Mutating a helical minibinder against a small secreted protein from Penicillium

The site on this small secreted protein from Penicillium posed a mixed chemical problem. Its strands and loops set aromatic and aliphatic side chains among serines, glycines and acids, so a binder had to cover the greasy patches without leaving polar groups buried and unpaired.

Target sequence: MQISQLLLATGLFASSIFAAPIANSDWTIRDMKRVCNSENTSCTWTFGIDSGSGITDCTYVVEADDASHADGGLSKCGEYSVSSGWSGQFDPTNGFTTFSVVNDETRQQIWPGYEDSQLVSGEVVKPDQSYPPTALP

Starting binder, 89 residues: MEELLKKAEKYYKRLENQEEYLKLTREEFEEIAEILEEFLSLSEEERHKFVRELMKREGLSVDNEEDRQKAIKVYAKIRGYIFYKALER

Folding the sequences together gives this model.
Amino acid sequence: MQISQLLLATGLFASSIFAAPIANSDWTIRDMKRVCNSENTSCTWTFGIDSGSGITDCTYVVEADDASHADGGLSKCGEYSVSSGWSGQFDPTNGFTTFSVVNDETRQQIWPGYEDSQLVSGEVVKPDQSYPPTALP
Amino acid sequence: MEELLKKAEKYYKRLENQEEYLKLTREEFEEIAEILEEFLSLSEEERHKFVRELMKREGLSVDNEEDRQKAIKVYAKIRGYIFYKALER
């Protein structure tokens, strides 16, 4: 966990891997859950975006036929722009959803991803998932 | 299909590695976006075969959860680029 953060900074700091706890750079998606209506025409994703400087609560709604397998559109959560897409490219019976979460001010982003098997209606995904933010290209 | 697989292989490890990802140029990302567009135009059966074969060439299996997580991260970065281009407008 901490080792991956240090390795991302440089490939030269083998001994300093444990010396960079002051760089709190990973974003954590907190309390992710998805709730879809019984007709699967609306799925509501709720989660917190924790950049280490505060938590932005997000409610992200996807409305479509077969909503749990649909692409979501652009939506704003505070300073973040969020979008999502579903893919069944491995197996249509266990697909996955990816998000793009962009901080519009800092121009950094993360790409959270959740397999369908992680998403039990009404239950929070555990553990929370963390990602190193990356500058926009 | 073989041509598309070779194009995708060209970029896979560079997308997977964060340091290499940051070195990709706008032109290279545009080529990656074209690869995704062609992939999405394939039939469902062809897409499943493509993903299994591409992962196999990278030493990964679609049947292994950890390997799927690695491939999801690569795919998410490609999808994220397309979203980023939309934000620029």

All structures and binding outcomes here were predicted by computer, and none was measured. The starting binder laid helix 5 across the site, with further contacts from helices 2 to 4 and a loop. Each variant was made from the best binder so far, the working design, and compared with it. Residues belong to the binder unless marked as the target's.

1. Tyr21→His/Glu44→Asn changed a helix 2 ring lying against target Trp111 and Thr134, and a helix 4 acid that grazed target Pro92. The variant came out about level in the prediction and was not kept. His21 held both partners, while Asn44 made no lasting contact. A smaller ring apparently served much the same purpose.

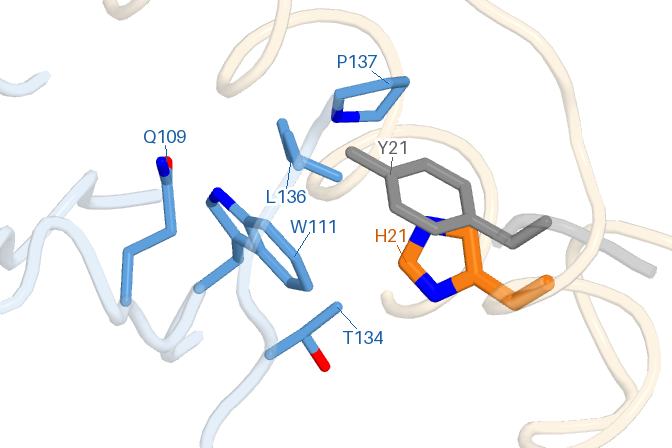
Tyr21→His near target Trp111 and Thr134, with the old side chain gray, the new one orange and target residues blue. Only one of the repeated predictions is pictured each time, with dashes for its possible hydrogen bonds; a bond that most other predictions lack is treated as absent in the text.

2. Ile72→Ala/Gly80→Leu altered helix 5, where Ile72 rested on target Phe90, Phe96 and Glu115, and Gly80 brushed target Ser100, Gln109 and Trp111. The pair was expected to hurt badly. No reliable pose emerged, so new contacts could not be read. Alanine may have left a hollow, or leucine may have propped the helix off the strands.

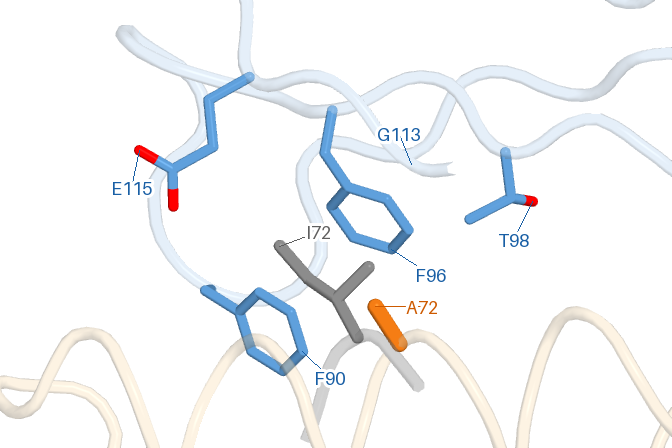
Ile72→Ala beside target Phe90, Phe96 and Glu115.

3. Val62→Asn/Arg68→Gln replaced a loop residue and a helix 5 residue that both touched target Phe90, the arginine also forming a salt bridge with target Glu115. This variant fell behind in the prediction. The binder shifted, Asn62 only skimmed the ring, and Gln68 kept the ring contact without the bridge. Poorer nonpolar cover or the missing charge pair could have been responsible.

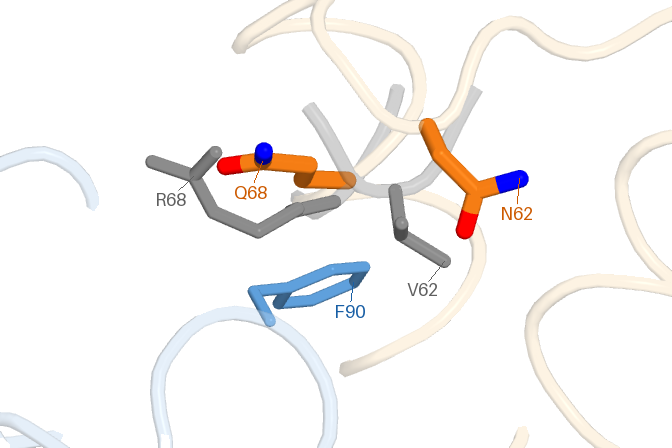
Val62→Asn/Arg68→Gln around target Phe90, with the old binder superposed on the new pose.

4. In His48→Gln/Ile72→Arg, the helix 4 histidine had hydrogen-bonded to the backbone of target Gly88 and touched target Gln89 and Pro92. The isoleucine had met target Phe90, Phe96 and Glu115. The variant came out ahead in the prediction and became the working design. Gln48 preserved the backbone bond, while Arg72 lay on target Phe96 and took over the salt bridge to target Glu115 from Arg68. Arginine's long stem and charged tip plausibly suited a spot between a ring and an acid, though neither mutation was tested alone.

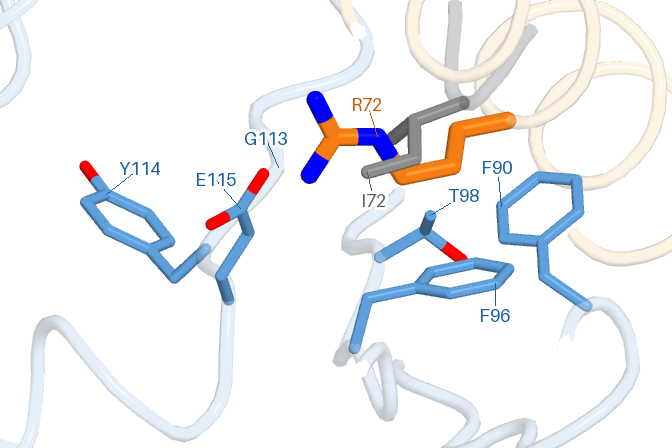
Ile72→Arg among target Phe90, Phe96 and Glu115.

5. Arg72→Ile/Ala76→His exchanged that bridging arginine, along with a helix 5 alanine seated on target Thr98 and Trp111. The prediction put the variant far behind. Ile72 touched target Phe90 and Phe96, and His76 hydrogen-bonded to target Thr98, but the salt bridge and Gln48's backbone bond disappeared. Crowding at position 76 may have compounded the loss of charge.

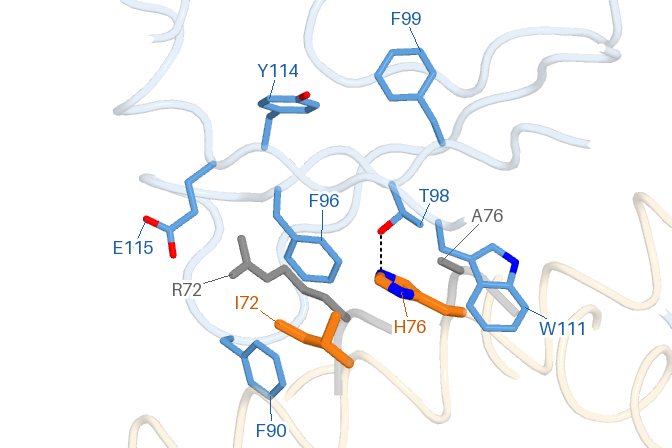
Arg72→Ile/Ala76→His with target Phe96, Thr98, Trp111 and Glu115.

6. Ile82→Ala shortened a helix 5 residue that had no persistent contact with the target. It was expected to help and was carried forward. Ala82 also stayed out of the interface. Elsewhere, Arg68 gained a hydrogen bond to target Asn94 and some packing was lost. These contacts offered no clear explanation, although the helix might have settled differently within the binder.

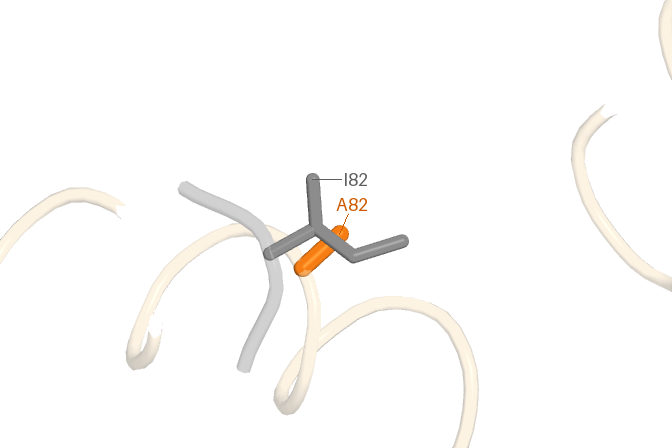
Ile82→Ala, with no target residue near enough to draw.

7. Leu22→Gly/Leu87→Arg removed a helix 2 leucine at the fringe of target Thr134 and Ala135, and a helix 5 leucine against target Leu74. Together they were expected to hurt. Gly22 lost touch, whereas Arg87 added a hydrogen bond to target Ser81 and a salt bridge to target Asp104. Repulsion from nearby target Lys76, or a helix loosened by glycine, may have outweighed those gains.

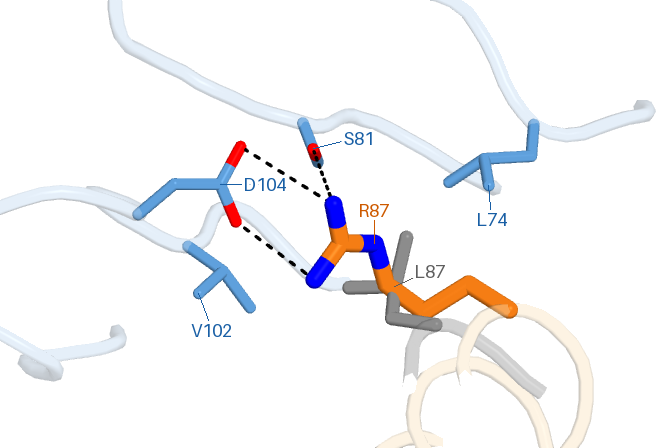
Leu87→Arg near target Leu74, Ser81 and Asp104.

8. Lys77→Trp put an indole on helix 5 where lysine had leaned on target Trp111. It came out far behind in the prediction. Trp77 reached target Trp111 and Thr134, but the binder moved, and Arg72, Tyr75 and Ala76 each lost a contact. The bulky ring probably displaced the helix.

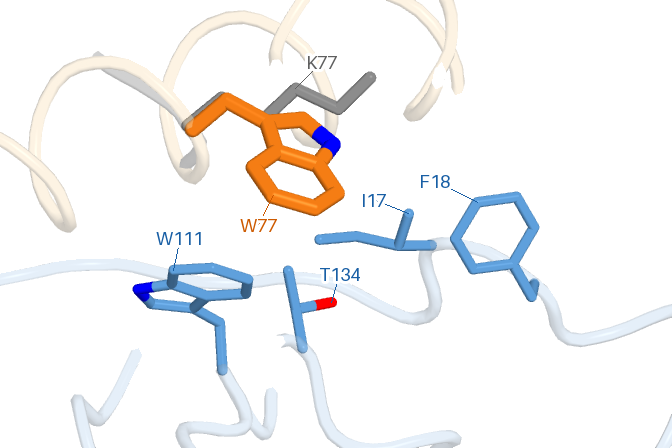
Lys77→Trp by target Trp111 and Thr134, with the old binder overlaid on the new pose.

9. Val51→Leu/Leu87→Phe enlarged a helix 4 residue touching target Gln89 and Phe90, as well as the leucine on target Leu74. The combination was expected to hurt greatly. In an altered pose, Leu51 retained only target Gln89 and Phe87 found no stable partner. Extra hydrophobic bulk seemed to fit poorly at one or both positions.

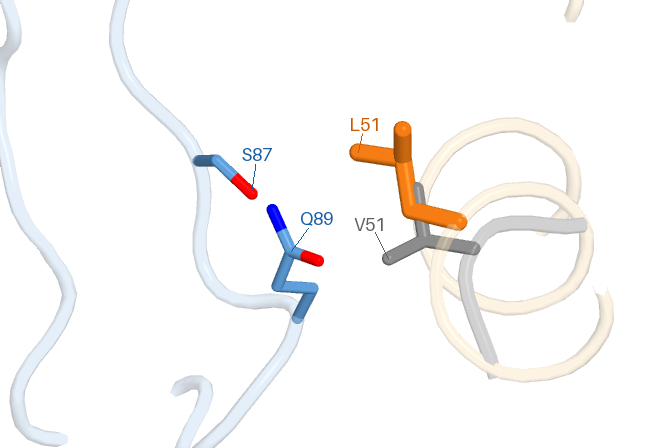
Val51→Leu near target Ser87 and Gln89, with the old binder aligned to the new pose.

10. Lys77→Arg kept the positive charge of the side chain lying on target Trp111. In the prediction it landed far behind. Arg77 still touched that ring, while Arg72 left target Gly113 and met target Phe90. The contacts did not explain so large a loss, but alongside the tryptophan result it suggested little room for anything broader than lysine.

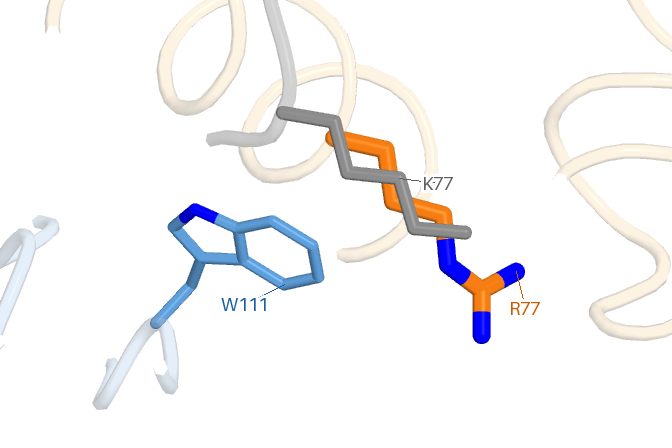
Lys77→Arg against target Trp111.

11. Tyr75→Phe took the hydroxyl off a helix 5 ring nestled against target Ser87, Gln89 and Phe96. This mutation was expected to hurt severely. Phe75 touched target Ser87 and Phe90, and both Gln48 and Arg68 lost their hydrogen bonds to the target. The hydroxyl may have oriented the ring in these partly polar surroundings.

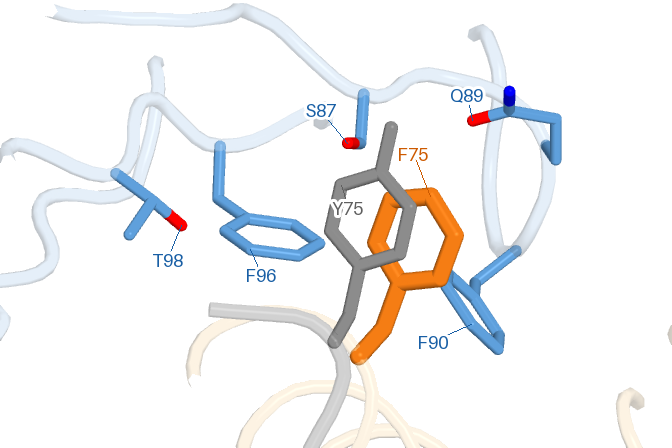
Tyr75→Phe among target Ser87, Gln89, Phe90 and Phe96.

12. Gln48→Thr/Gln69→Asn shortened two hydrogen-bonding residues, the first bound to the backbone of target Gly88 and the second, on helix 5, to target Glu115. The variant came out behind in the prediction. The pose changed, Thr48 made only glancing contacts, and Asn69 made none that lasted. The shorter side chains probably could not reach the former partners.

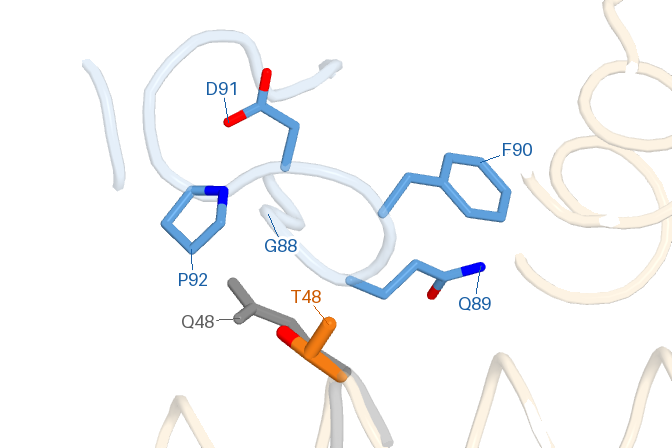
Gln48→Thr beside the target loop from Gly88 to Pro92.

13. Arg79→Asn/Leu87→Asn replaced the helix 5 arginine paired with target Asp71 and the leucine touching target Leu74. The prediction left this variant far behind the working design. Asn87 stayed on its partner, but Asn79 hardly reached the acid, and the Gln48 and Arg68 hydrogen bonds vanished. The broken salt bridge was a likely contributor, though its effect was not isolated.

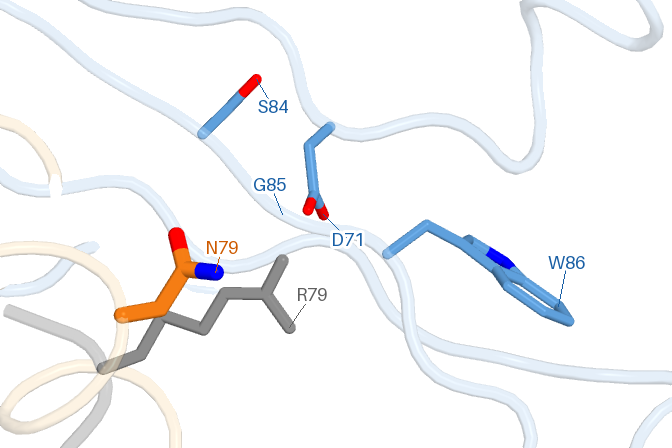
Arg79→Asn near target Asp71, Ser84 and Gly85.

14. Arg68→Lys/Leu87→Lys changed the arginine that lay on target Phe90 and hydrogen-bonded to target Asn94, together with the leucine on target Leu74. These mutations were expected to hurt. The lysines kept the contacts with both nonpolar partners, but hydrogen bonds from positions 48, 68 and 69 were lost. Lysine perhaps could not reproduce the bonding geometry of Arg68.

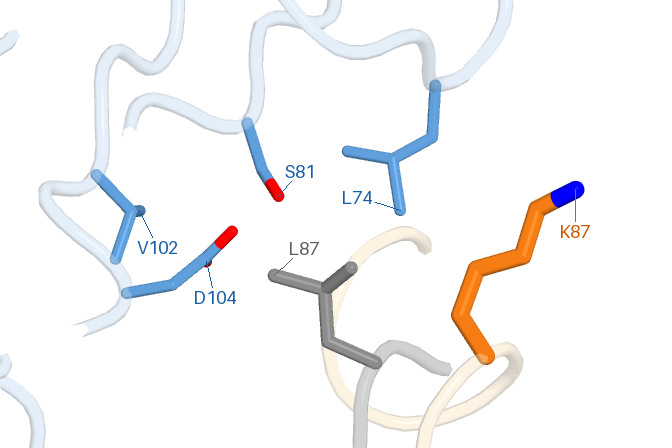
Leu87→Lys with target Leu74, Ser81, Val102 and Asp104.

15. Tyr75→Lys swapped the ring on target Ser87, Gln89 and Phe96 for a flexible, charged chain. It fell far behind in the prediction. The binder shifted, and Lys75 merely brushed target Ser87 and Gln89. Taken with the phenylalanine result, this implied that both the ring and its hydroxyl mattered.

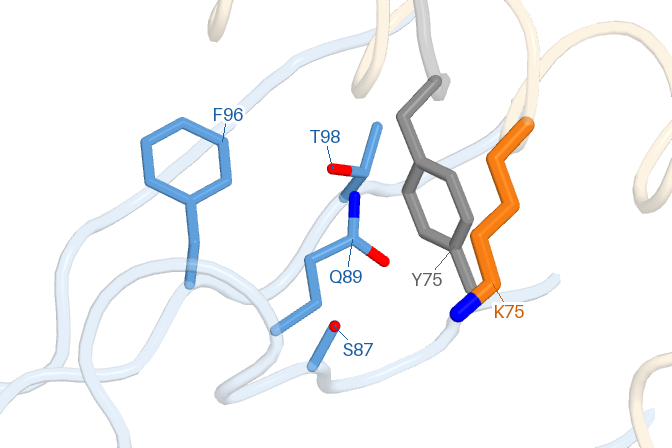
Tyr75→Lys near target Ser87, Gln89 and Phe96.

16. Glu44→Thr altered a helix 4 residue that touched target Gly88 in the working design. It was expected to make little difference and was not adopted. Thr44 had no consistent partner, which suggested, as Asn44 had, that this position contributed little.

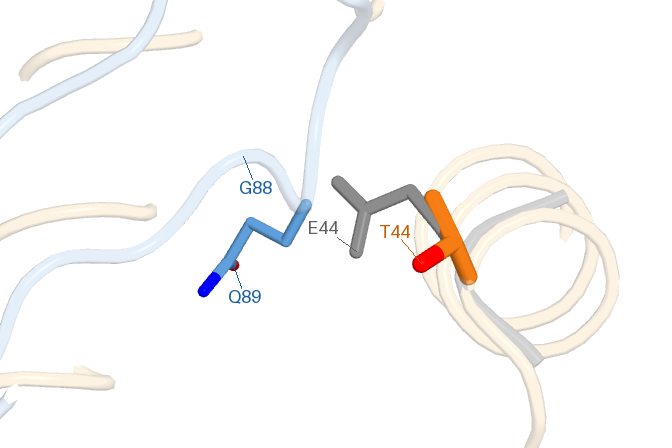
Glu44→Thr beside target Gly88 and Gln89.

17. Ala76→Gly/Tyr84→Leu trimmed two helix 5 residues. The alanine had sat on target Thr98 and Trp111, and the tyrosine had touched target Leu136 and hydrogen-bonded to target Arg107. The variant came out ahead in the prediction and was kept. Gly76 only grazed the alanine's partners, while Leu84 nestled against target Val102, Leu136 and Pro137. A better nonpolar fit or extra room under the helix may have outweighed the lost hydrogen bonds from Tyr84 and Gln69, but the two mutations were not tested separately.

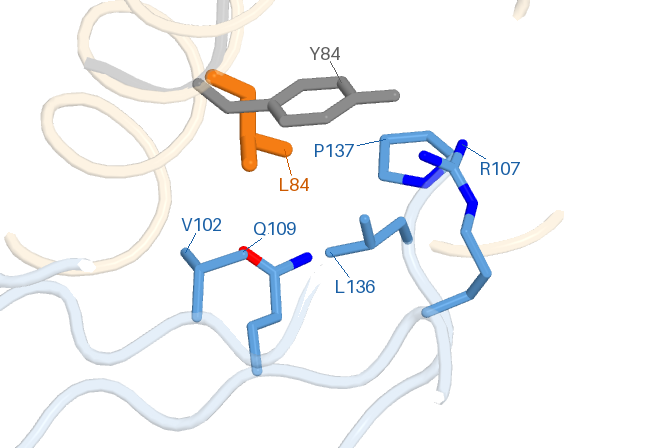
Tyr84→Leu among target Val102, Arg107, Leu136 and Pro137.

The best design overall carried His48→Gln/Ile72→Arg/Ala76→Gly/Ile82→Ala/Tyr84→Leu. It came out far ahead of the starting binder in the prediction, with a confidently modelled interface.

Final binder: MEELLKKAEKYYKRLENQEEYLKLTREEFEEIAEILEEFLSLSEEERQKFVRELMKREGLSVDNEEDRQKARKVYGKIRGYAFLKALER

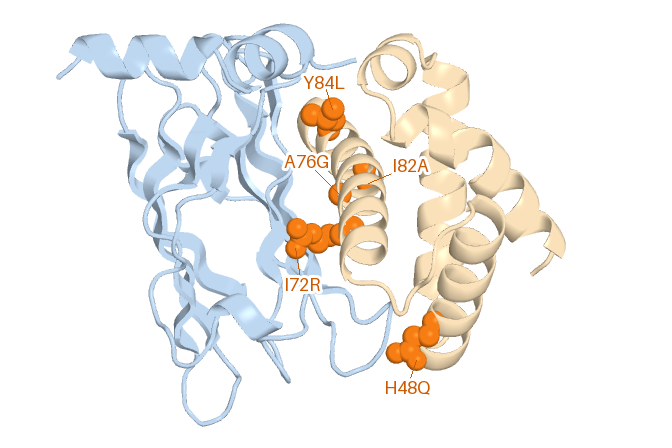
The final complex, with the target pale blue, the binder pale orange and side chains that differ from the start as orange spheres.

The predictions favored a binder whose helix 5 carried most of the interface, with Arg72 and Arg79 paired to target Glu115 and Asp71. Tyrosine at 75 and lysine at 77 had the most direct support, since even conservative single mutations there were expected to hurt greatly. Alanine at 82, away from the interface, was also favored on its own.

Paired mutations pointed less firmly to a very small residue at 76, leucines at 84 and 87 for the nonpolar patches, and hydrogen-bond donors with the reach of Gln48 and Arg68. The best model also covered target Phe90 with Val51, Met55, Val62 and Ala71, set the Tyr21 ring on target Trp111, and spread the untested Phe83 across the strands.

The predictions generally disfavored variants that added bulk at 51, 76, 77 or 80, shortened the polar side chains reaching the target, or removed the bridging arginine at 72 or 79. A new hydrogen bond or salt bridge did not guarantee a predicted gain.